# Recognition of a bacterial peptidyl-prolyl cis-trans isomerase by a minibinder

The target was a bacterial peptidyl-prolyl cis-trans isomerase.

Target sequence: MVNSPASILRRVVFFFGLALSLSANAQQKANPQVVFETSKGSFTVELFADSAPSTVANFLQYAEDDFYQGTIFHRVIPGFVIQGGGFTPELAKKKTRKPIKNEANEENKNLTGTIAMARTSAPDTATSQFFINLTDNPSLDYRSFNKGYAVFGEIIDGMGVVEQISLVDTGMVGRLKDVPEQTIEIRSIKRIDLAPASPEKTEAEE

Starting minibinder sequence: MTREEEKEKKIKEAEEKYEKHKDDEDYLEEYLTDGLPDDMKMLMGNLLYDYRSGGVSEEKFMKNFREALEVYLEEQ

Predicted complex (target, then binder):
Amino acid sequence: MVNSPASILRRVVFFFGLALSLSANAQQKANPQVVFETSKGSFTVELFADSAPSTVANFLQYAEDDFYQGTIFHRVIPGFVIQGGGFTPELAKKKTRKPIKNEANEENKNLTGTIAMARTSAPDTATSQFFINLTDNPSLDYRSFNKGYAVFGEIIDGMGVVEQISLVDTGMVGRLKDVPEQTIEIRSIKRIDLAPASPEKTEAEE
Amino acid sequence: MTREEEKEKKIKEAEEKYEKHKDDEDYLEEYLTDGLPDDMKMLMGNLLYDYRSGGVSEEKFMKNFREALEVYLEEQ
């Protein structure tokens, strides 16, 4: 009997339950991911949108605007960091938007393979430049005496490319130290996380 | 000399270097960071900026400077 009270109640409950499930699923989004394509190869970074929301939004806006296209890694220090995203190959500093607040915190450490915002000594001055930690750098972490550097992501694939960048010969150019002798260009930074979740199942089916 | 005495000696030497050079505004940072690894150089530059910008007193700067060195030397 389609008109039983139990049948009517189950249809109403199913409809509301479905709506609640859709709302819950909409809250569970994967972290953004980007691919860096460089003259030394490509690597993939997962961005920590929950812990560094303004930083991730700022970075993604620069990436979407093609700001990073044709910038370089201009400061390379083996065993410490590689830094880029602000200079042209001619070592001209690109014009940037307003700086963002420093989102450094105790939870997101400057560990090997993490990406953080470069800035001046003033904490709230990060714009476009970033660095990748080649080792654990605890003196860069937020503490009571240290405003710290805002980690906003980590490399999830292609760390070997970053290691290759770290080994290039460097020198001084004017006042700039640790400048690669051969330009290391960032060809693009592109977001790739717009595909459906579950990439492991997709790869296993192939 | 004990490990704690060696750390205290290094900290006092760094504090003396600050006192000796604090009026040399153009080179003070270089003097304070000479011989430190790159991450400590960045940290010390930031502490000095906080002081020079009026964000902290000299007393607070010296406390933070000492604490940063203590943490660094303990982690060695």
């Amino acid at each position: 009997m389609v008109n039983s009270p139990a049948s009517i109640l189950r249809r109403v409950v199913f409809f509301f339950g479905l709506a609640l499930s859709l709302s819950a699923n909409a809250q569970q989004k994967a972290n953004p991911q980007v691919v860096f394509e460089t003259s030394k190869g490509s690597f993939t970074v997962e961005l920590f949108a929950d812990s560094a929301p303004s930083t991730v939004a700022n970075f993604l806006q620069y990436a979407e605007d093609d700001f990073y296209q044709g910038t370089i890694f201009h400061r390379v220090i083996p065993g410490f960091v590689i830094q880029g995203g602000g200079f042209t190959p001619e070592l001209a500093k690109k014009k940037t938007r307003k700086p963002i607040k420093n989102e450094a915190n105790e939870e997101n450490k400057n560990l090997t393979g993490t990406i953080a915002m470069a800035r001046t000594s003033a904490p709230d001055t990060a714009t476009s430049q970033f660095f990748i930690n080649l080792t654990d750098n605890p003196s860069l972490d937020y503490r009571s005496f240290n405003k710290g550097y805002a980690v906003f992501g980590e490399i999830i694939d292609g760390m070997g490319v970053v290691e290759q960048i770290s080994l290039v010969d460097t020198g001084m150019v004017g006042r700039l130290k640790d400048v690669p002798e051969q330009t290391i260009e960032i060809r693009s930074i592109k977001r790739i996380d717009l595909a459906p979740a579950s990439p492991e199942k997709t790869e296993a089916e192939e | 000399m004990t490990r704690e005495e060696e750390k205290e000696k290094k900290i006092k030497e760094a504090e003396e270097k600050y006192e000796k050079h604090k009026d040399d505004e153009d080179y003070l940072e270089e003097y304070l960071t000479d011989g430190l690894p790159d991450d400590m150089k960045m940290l010390m530059g930031n502490l000095l900026y906080d002081y020079r910008s009026g964000g902290v007193s000299e007393e607070k700067f010296m406390k933070n400077f000492r604490e940063a060195l203590e943490v660094y030397l303990e982690e060695q």

All structures and binding outcomes described here were predicted by a model, and none was measured in an experiment.

## Asp39Met

Replacing Asp39 in the binder's third helix with methionine gave a variant that ranked far lower than the starting design. The aspartate had rested against the target's Phe80, Ser139 and Leu140, hydrogen bonding to both the backbone and the side chain of Ser139. With methionine, the binder could not be placed reliably. Its nonpolar side chain cannot reproduce a carboxylate's hydrogen bonds, which suggests that those bonds anchored the helix.

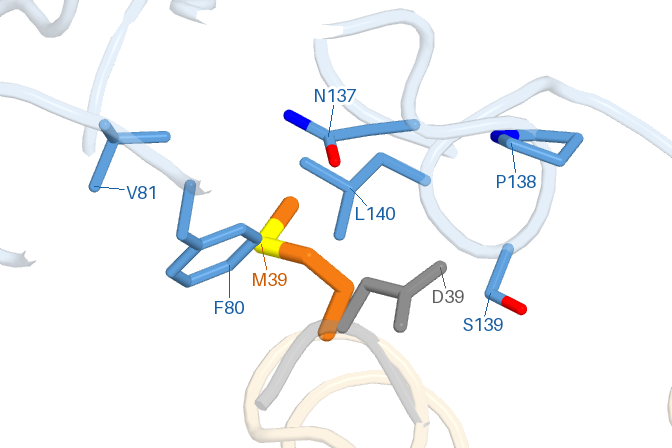
Asp39Met laid onto the earlier pose, with the old side chain in gray, the new one in orange and target residues, including Phe80, Ser139 and Leu140, in blue. Here and below, any dashes link polar atoms that lie close in one sampled model; the text follows the consensus of the predictions, so the two can differ.

## Asn46Trp/Glu67Ile

The Asn46Trp/Glu67Ile variant ranked far lower. Asn46, in helix 3, had hydrogen bonded to the target's Ser121 and Tyr149, while Glu67, in helix 4, had lain against the target's Phe145. No dependable arrangement emerged for the variant. A bulky indole may have fitted poorly where a small polar group had been, although the two replacements were not tested separately.

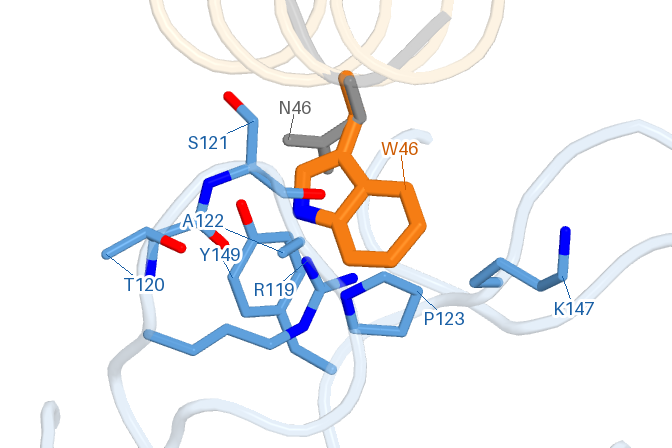
Asn46Trp superimposed on the earlier pose, near target residues Arg119, Ser121 and Tyr149.

## Asp38Met/Leu43Ser

With Asp38Met/Leu43Ser, both in helix 3, the design ranked lower. The binder adopted a different pose, in which Met38 kept the aspartate's contact with the target's Phe80 but lost Ile77. Leu43 had touched the target's Asn146, whereas Ser43 lay against Thr120 and Ser121. The leucine's bulk may have helped set the position of the helix, but either replacement could have caused the shift.

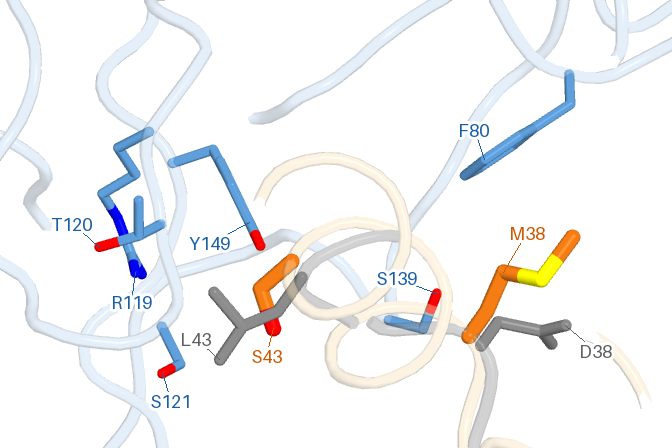
Asp38Met/Leu43Ser with the old binder laid onto the new pose, beside target residues Phe80, Thr120 and Ser121.

## Met40Gly/Leu47Phe/Asn64Met

Met40Gly/Leu47Phe/Asn64Met ranked far lower than the starting design. Met40 had contacted the target's Ser139, and Asn64 had leaned on the target's Phe145, a ring that Leu47 only grazed. The variant's position on the target was uncertain. Glycine removes a side chain and tends to loosen a helix, and larger residues might crowd Phe145, but these effects could not be told apart.

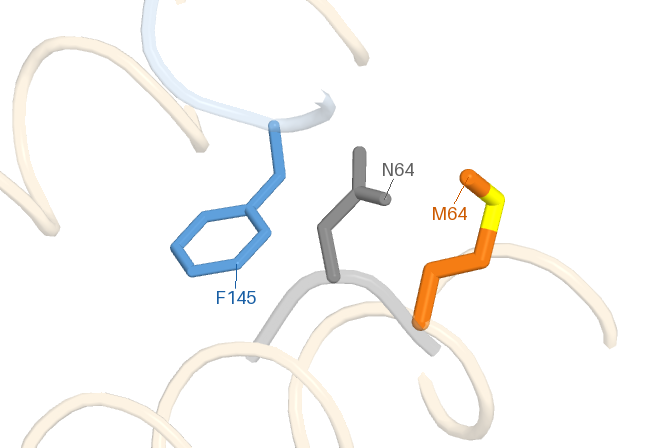
Asn64Met beside the target's Phe145.

## Glu25Pro/Asn46Ser/Met62Leu

The combination Glu25Pro/Asn46Ser/Met62Leu ranked lower. Binder positions 25, in a loop, and 62, in helix 4, had no lasting contact with the target before or after. Ser46 merely brushed the target's Arg119, Ser121 and Tyr149, without the asparagine's hydrogen bonds, while the binder's Tyr49 gained contact with the target's Pro123. Serine was probably too short to reach its partners, though the other replacements could have affected the fold.

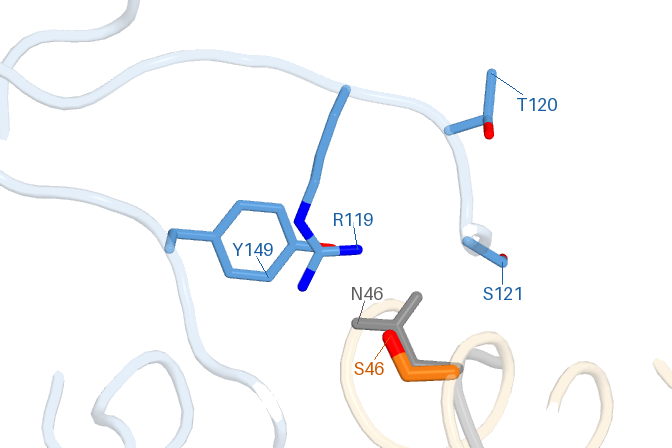
Asn46Ser with target residues Arg119, Ser121 and Tyr149.

## Asp38His/Asn46Tyr

Introducing Asp38His/Asn46Tyr lowered the ranking, and the starting design remained the running best. His38 met the target's Ile77 and Phe80 just as aspartate had. Tyr46, however, lay against the target's Pro123, Asn146 and Lys147 and made no hydrogen bonds to Ser121 or Tyr149. The loss of those bonds was the likelier cause.

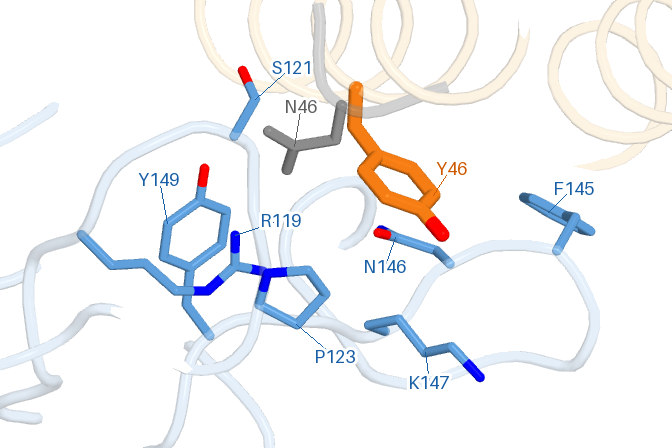
Asn46Tyr among target residues Ser121, Pro123, Asn146, Lys147 and Tyr149.

## Asn46Asp

The single replacement Asn46Asp ranked higher and became the running best. Aspartate, nearly identical to asparagine in shape, kept the packing against the target's Ser121 and the hydrogen bonds to Ser121 and Tyr149. The contacts alone therefore did not explain the gain. A charged oxygen may have been a better hydrogen bond acceptor, or the target's nearby Arg119 may have favored a negative charge, although no salt bridge appeared.

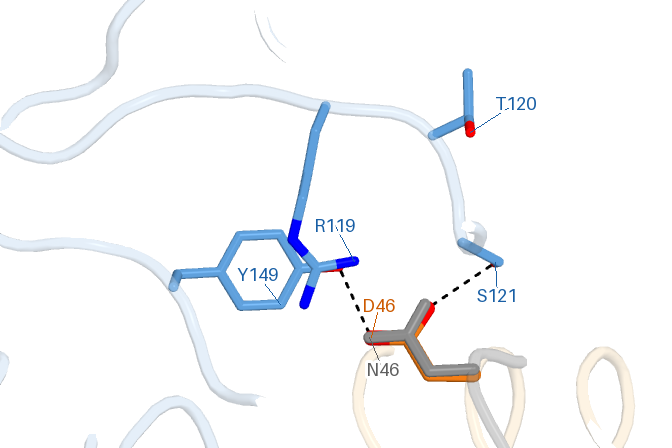
Asn46Asp with target residues Arg119, Ser121 and Tyr149.

## Asp39Gly/Asn64Glu/Glu75Asp

Added to the Asp46 design, Asp39Gly/Asn64Glu/Glu75Asp ranked far lower. In the running best, Asp39 had bonded to the target's Ser139 while touching Asn137 and Leu140. Asn64 had met the target's Phe145, and Glu75 had formed a salt bridge with its Arg143. The variant yielded no trustworthy complex. Removal of the Asp39 carboxylate was a plausible cause, in line with Asp39Met, but the other replacements may have contributed.

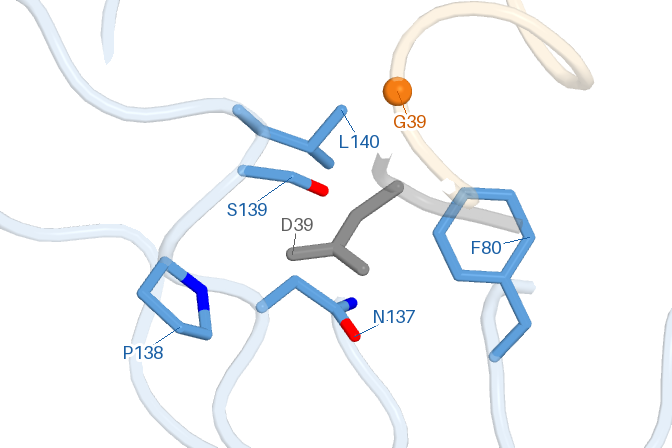
Asp39Gly beside target residues Asn137, Ser139 and Leu140.

## Leu28Ile/Asp38Arg/Met42Glu

The variant carrying Leu28Ile/Asp38Arg/Met42Glu ranked lower. Position 28, in helix 2, stayed out of the interface. Arg38 retained contact with the target's Phe80, reached Ile77 and formed a salt bridge with Asp178. Met42 had nestled among the target's Phe80, Leu140 and Tyr149; Glu42 kept only Leu140 and paired with the target's Arg75. The binder's Glu67 also gained a hydrogen bond to the target's Ser144. These new polar interactions apparently did not repay the lost aromatic packing, perhaps because taking a carboxylate out of water is costly.

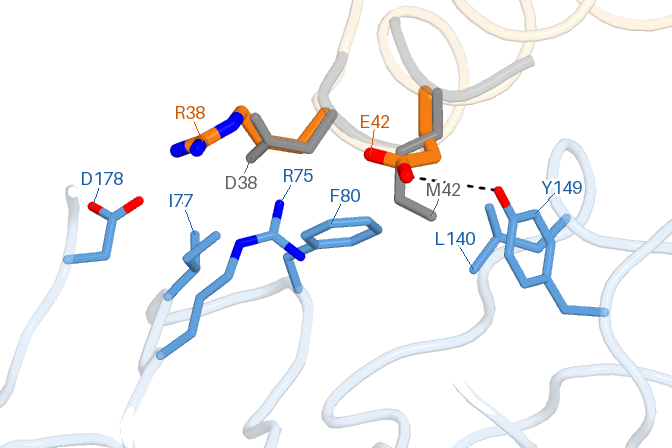
Asp38Arg/Met42Glu with target residues Arg75, Phe80, Leu140, Tyr149 and Asp178.

## Asp38His/Tyr49Met/Glu75Arg

Asp38His/Tyr49Met/Glu75Arg ranked higher, and all three replacements were carried forward. His38 touched the target's Ile77 as well as Phe80, while Met49 kept the tyrosine's contact with the target's Ser121 but not with Ala122. The binder's new Arg75 exchanged the salt bridge to the target's Arg143 for packing against Pro138 and a hydrogen bond to Ser139. Meanwhile, Asp46 lost its hydrogen bond to Ser121. The added contacts may have outweighed the losses, but no single replacement could be credited.

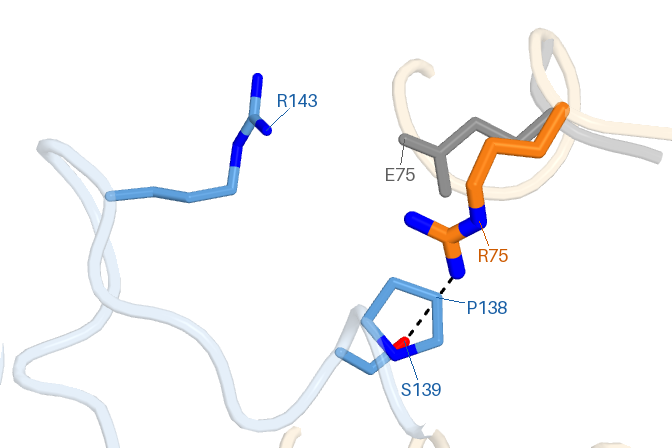
Glu75Arg near target residues Pro138, Ser139 and Arg143.

## Asp39Asn/Ala68Glu

Against the new running best, Asp39Asn/Ala68Glu ranked far lower. Asp39 had held the target's Ser139, and Ala68 had sat against the target's Phe145; afterward the binder had no well-defined placement. Asparagine preserves aspartate's shape but loses its charge and turns an acceptor into a donor, while glutamate puts bulk and charge beside an aromatic ring. Either change could have disrupted the interface.

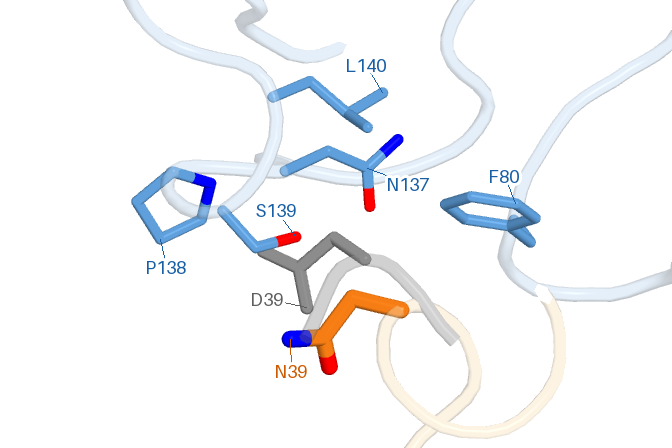
Asp39Asn with target residues Asn137, Ser139 and Leu140.

## Leu43Tyr/Asn64Gly/Arg75Ala

A far lower ranking followed Leu43Tyr/Asn64Gly/Arg75Ala. On the target, Leu43 had contacted Ser139 and Asn146, Asn64 had met Phe145, and the binder's Arg75 had engaged Pro138 and Ser139. The modelled complex was too uncertain to show new contacts. Tyrosine may have been too large for the leucine's place, and the two truncations presumably removed support from helix 4.

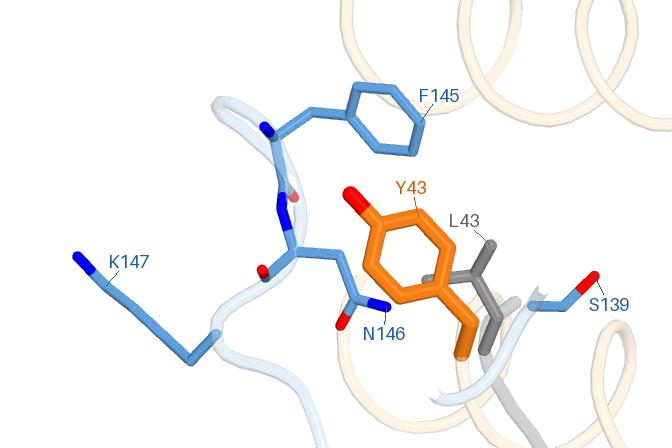
Leu43Tyr overlaid on the earlier pose, with target residues Ser139, Phe145 and Asn146.

## Asp46Leu/Ala68Trp/Arg75Leu

The hydrophobic replacements Asp46Leu/Ala68Trp/Arg75Leu together ranked far lower. No convincing binding mode was found. Leucine could supply neither the hydrogen bond from Asp46 to the target's Tyr149 nor that from the binder's Arg75 to the target's Ser139. Tryptophan, in turn, may not have fitted where the small Ala68 had met the target's Phe145.

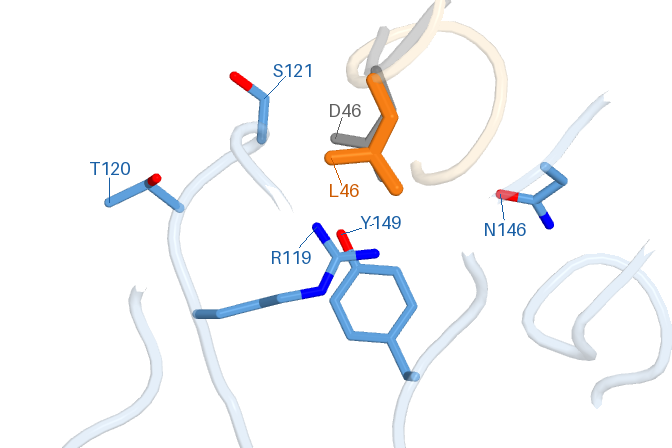
Asp46Leu laid onto the earlier pose, near target residues Arg119, Ser121 and Tyr149.

## His38Ile/Asp46Met

With His38Ile/Asp46Met, the design ranked far lower. His38 had lain against the target's Ile77 and Phe80, and Asp46 had touched the target's Ser121 while bonding to Tyr149. The variant could not be positioned with confidence. The result was consistent with a need for a compact polar group at position 46, although the branched isoleucine at 38 may also have fitted poorly.

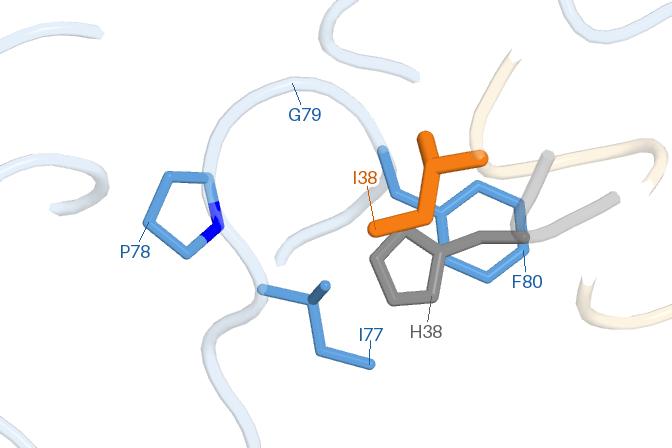
His38Ile beside target residues Ile77 and Phe80.

## Glu67Arg/Val71Glu

Glu67Arg/Val71Glu, on successive turns of helix 4, ranked higher and became the running best. Arg67 stayed against the target's Phe145 and added a hydrogen bond to Ser144. Glu71 preserved the valine's contacts with the target's Arg143 and Phe145 and added a salt bridge to Arg143. The binder's Leu47 also settled against Phe145. The pair probably helped because long side chains can pack through their methylene groups while their tips form polar bonds, though neither was tested alone.

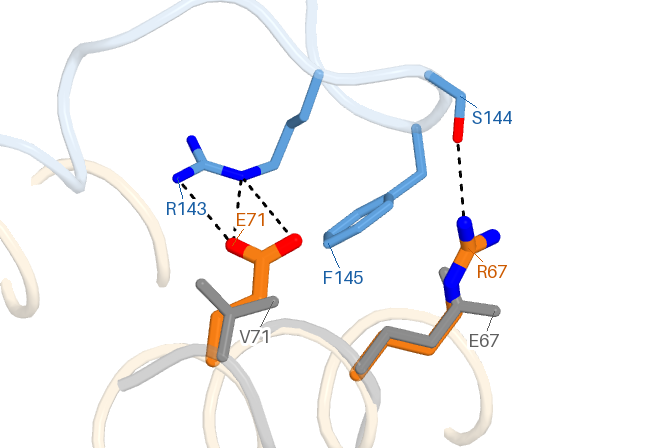
Glu67Arg/Val71Glu with target residues Arg143, Ser144 and Phe145.

## Asp39Ser/Leu43Ala/Arg67Glu

The Asp39Ser/Leu43Ala/Arg67Glu variant ranked far lower. It lacked the carboxylate that had bonded to the target's Ser139, the leucine that had touched Ser139 and Asn146, and the arginine that had reached Ser144. Its placement was unresolved. Since earlier designs had docked with Glu67, the shortened side chains in helix 3 were the stronger suspects, although Glu67 might now also have repelled the binder's own Glu71.

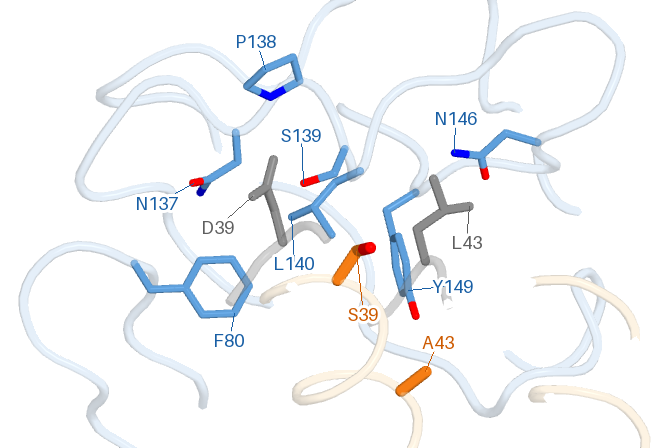
Asp39Ser/Leu43Ala with target residues Asn137, Ser139, Leu140 and Asn146.

## Asp39Arg

On its own, Asp39Arg ranked far lower than the running best. Aspartate had fitted against the target's Asn137, Ser139 and Leu140, hydrogen bonding to Ser139, and with arginine no reliable complex was predicted. A long, positive hydrogen bond donor was probably a poor match for a site that suited a short, negative acceptor. The improvements made elsewhere did not compensate.

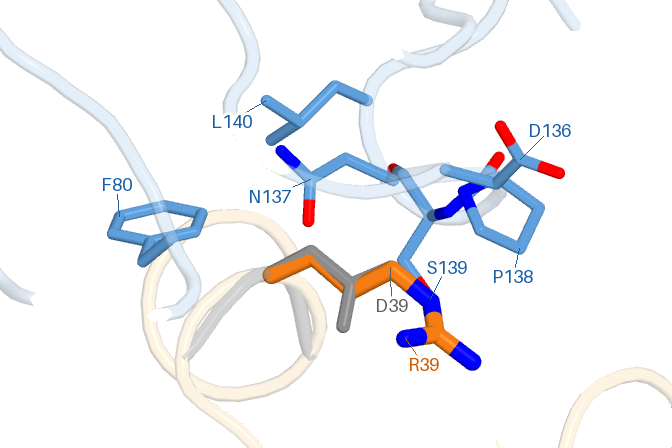
Asp39Arg superimposed on the earlier pose, beside target residues Asn137, Ser139 and Leu140.

## The final design

The overall best design carried Asp38His/Asn46Asp/Tyr49Met/Glu67Arg/Val71Glu/Glu75Arg. It ranked far higher than the starting design, and its interface was predicted with confidence.

Final minibinder sequence: MTREEEKEKKIKEAEEKYEKHKDDEDYLEEYLTDGLPHDMKMLMGDLLMDYRSGGVSEEKFMKNFRRALEEYLERQ

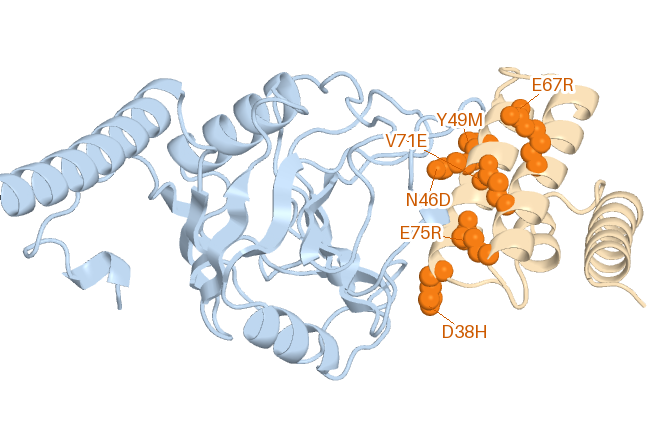
The whole final complex, with the target in pale blue, the binder in pale orange and the side chains that differ from the start as orange spheres.

## What the predictions favored

The predictions favored two aspartates on binder helix 3. Asp39 bonded to the backbone and side chain of the target's Ser139, and every variant lacking it ranked far lower, including two in which nothing else changed. Asp46, beside the target's Ser121 and Tyr149, was the only replacement shown to help by itself. Asparagine was workable there, whereas all variants with serine, aromatic or aliphatic residues ranked lower, always alongside other changes.

The remaining preferences rested on combined replacements and were less certain. The favored designs kept nonpolar Met42 against the target's Phe80, Leu140 and Tyr149, with Met40 and Leu43 against its Ser139. Histidine at binder position 38 covered the target's Ile77 and Phe80, and methionine sufficed at 49. The target's Phe145 was surrounded by the binder's Leu47, Asn64, Arg67, Ala68 and Glu71. Long, charged side chains at binder positions 67, 71 and 75 combined packing with polar bonds to the target's Ser144, Arg143 and Ser139, respectively.

The predictions argued against replacing Asp39, placing bulky or nonpolar groups at 46, charging 42, altering Leu43, enlarging Ala68 or putting glycine in the contacting helices. New salt bridges accompanied a higher ranking when the existing packing was preserved, and a lower one when aromatic contacts were given up.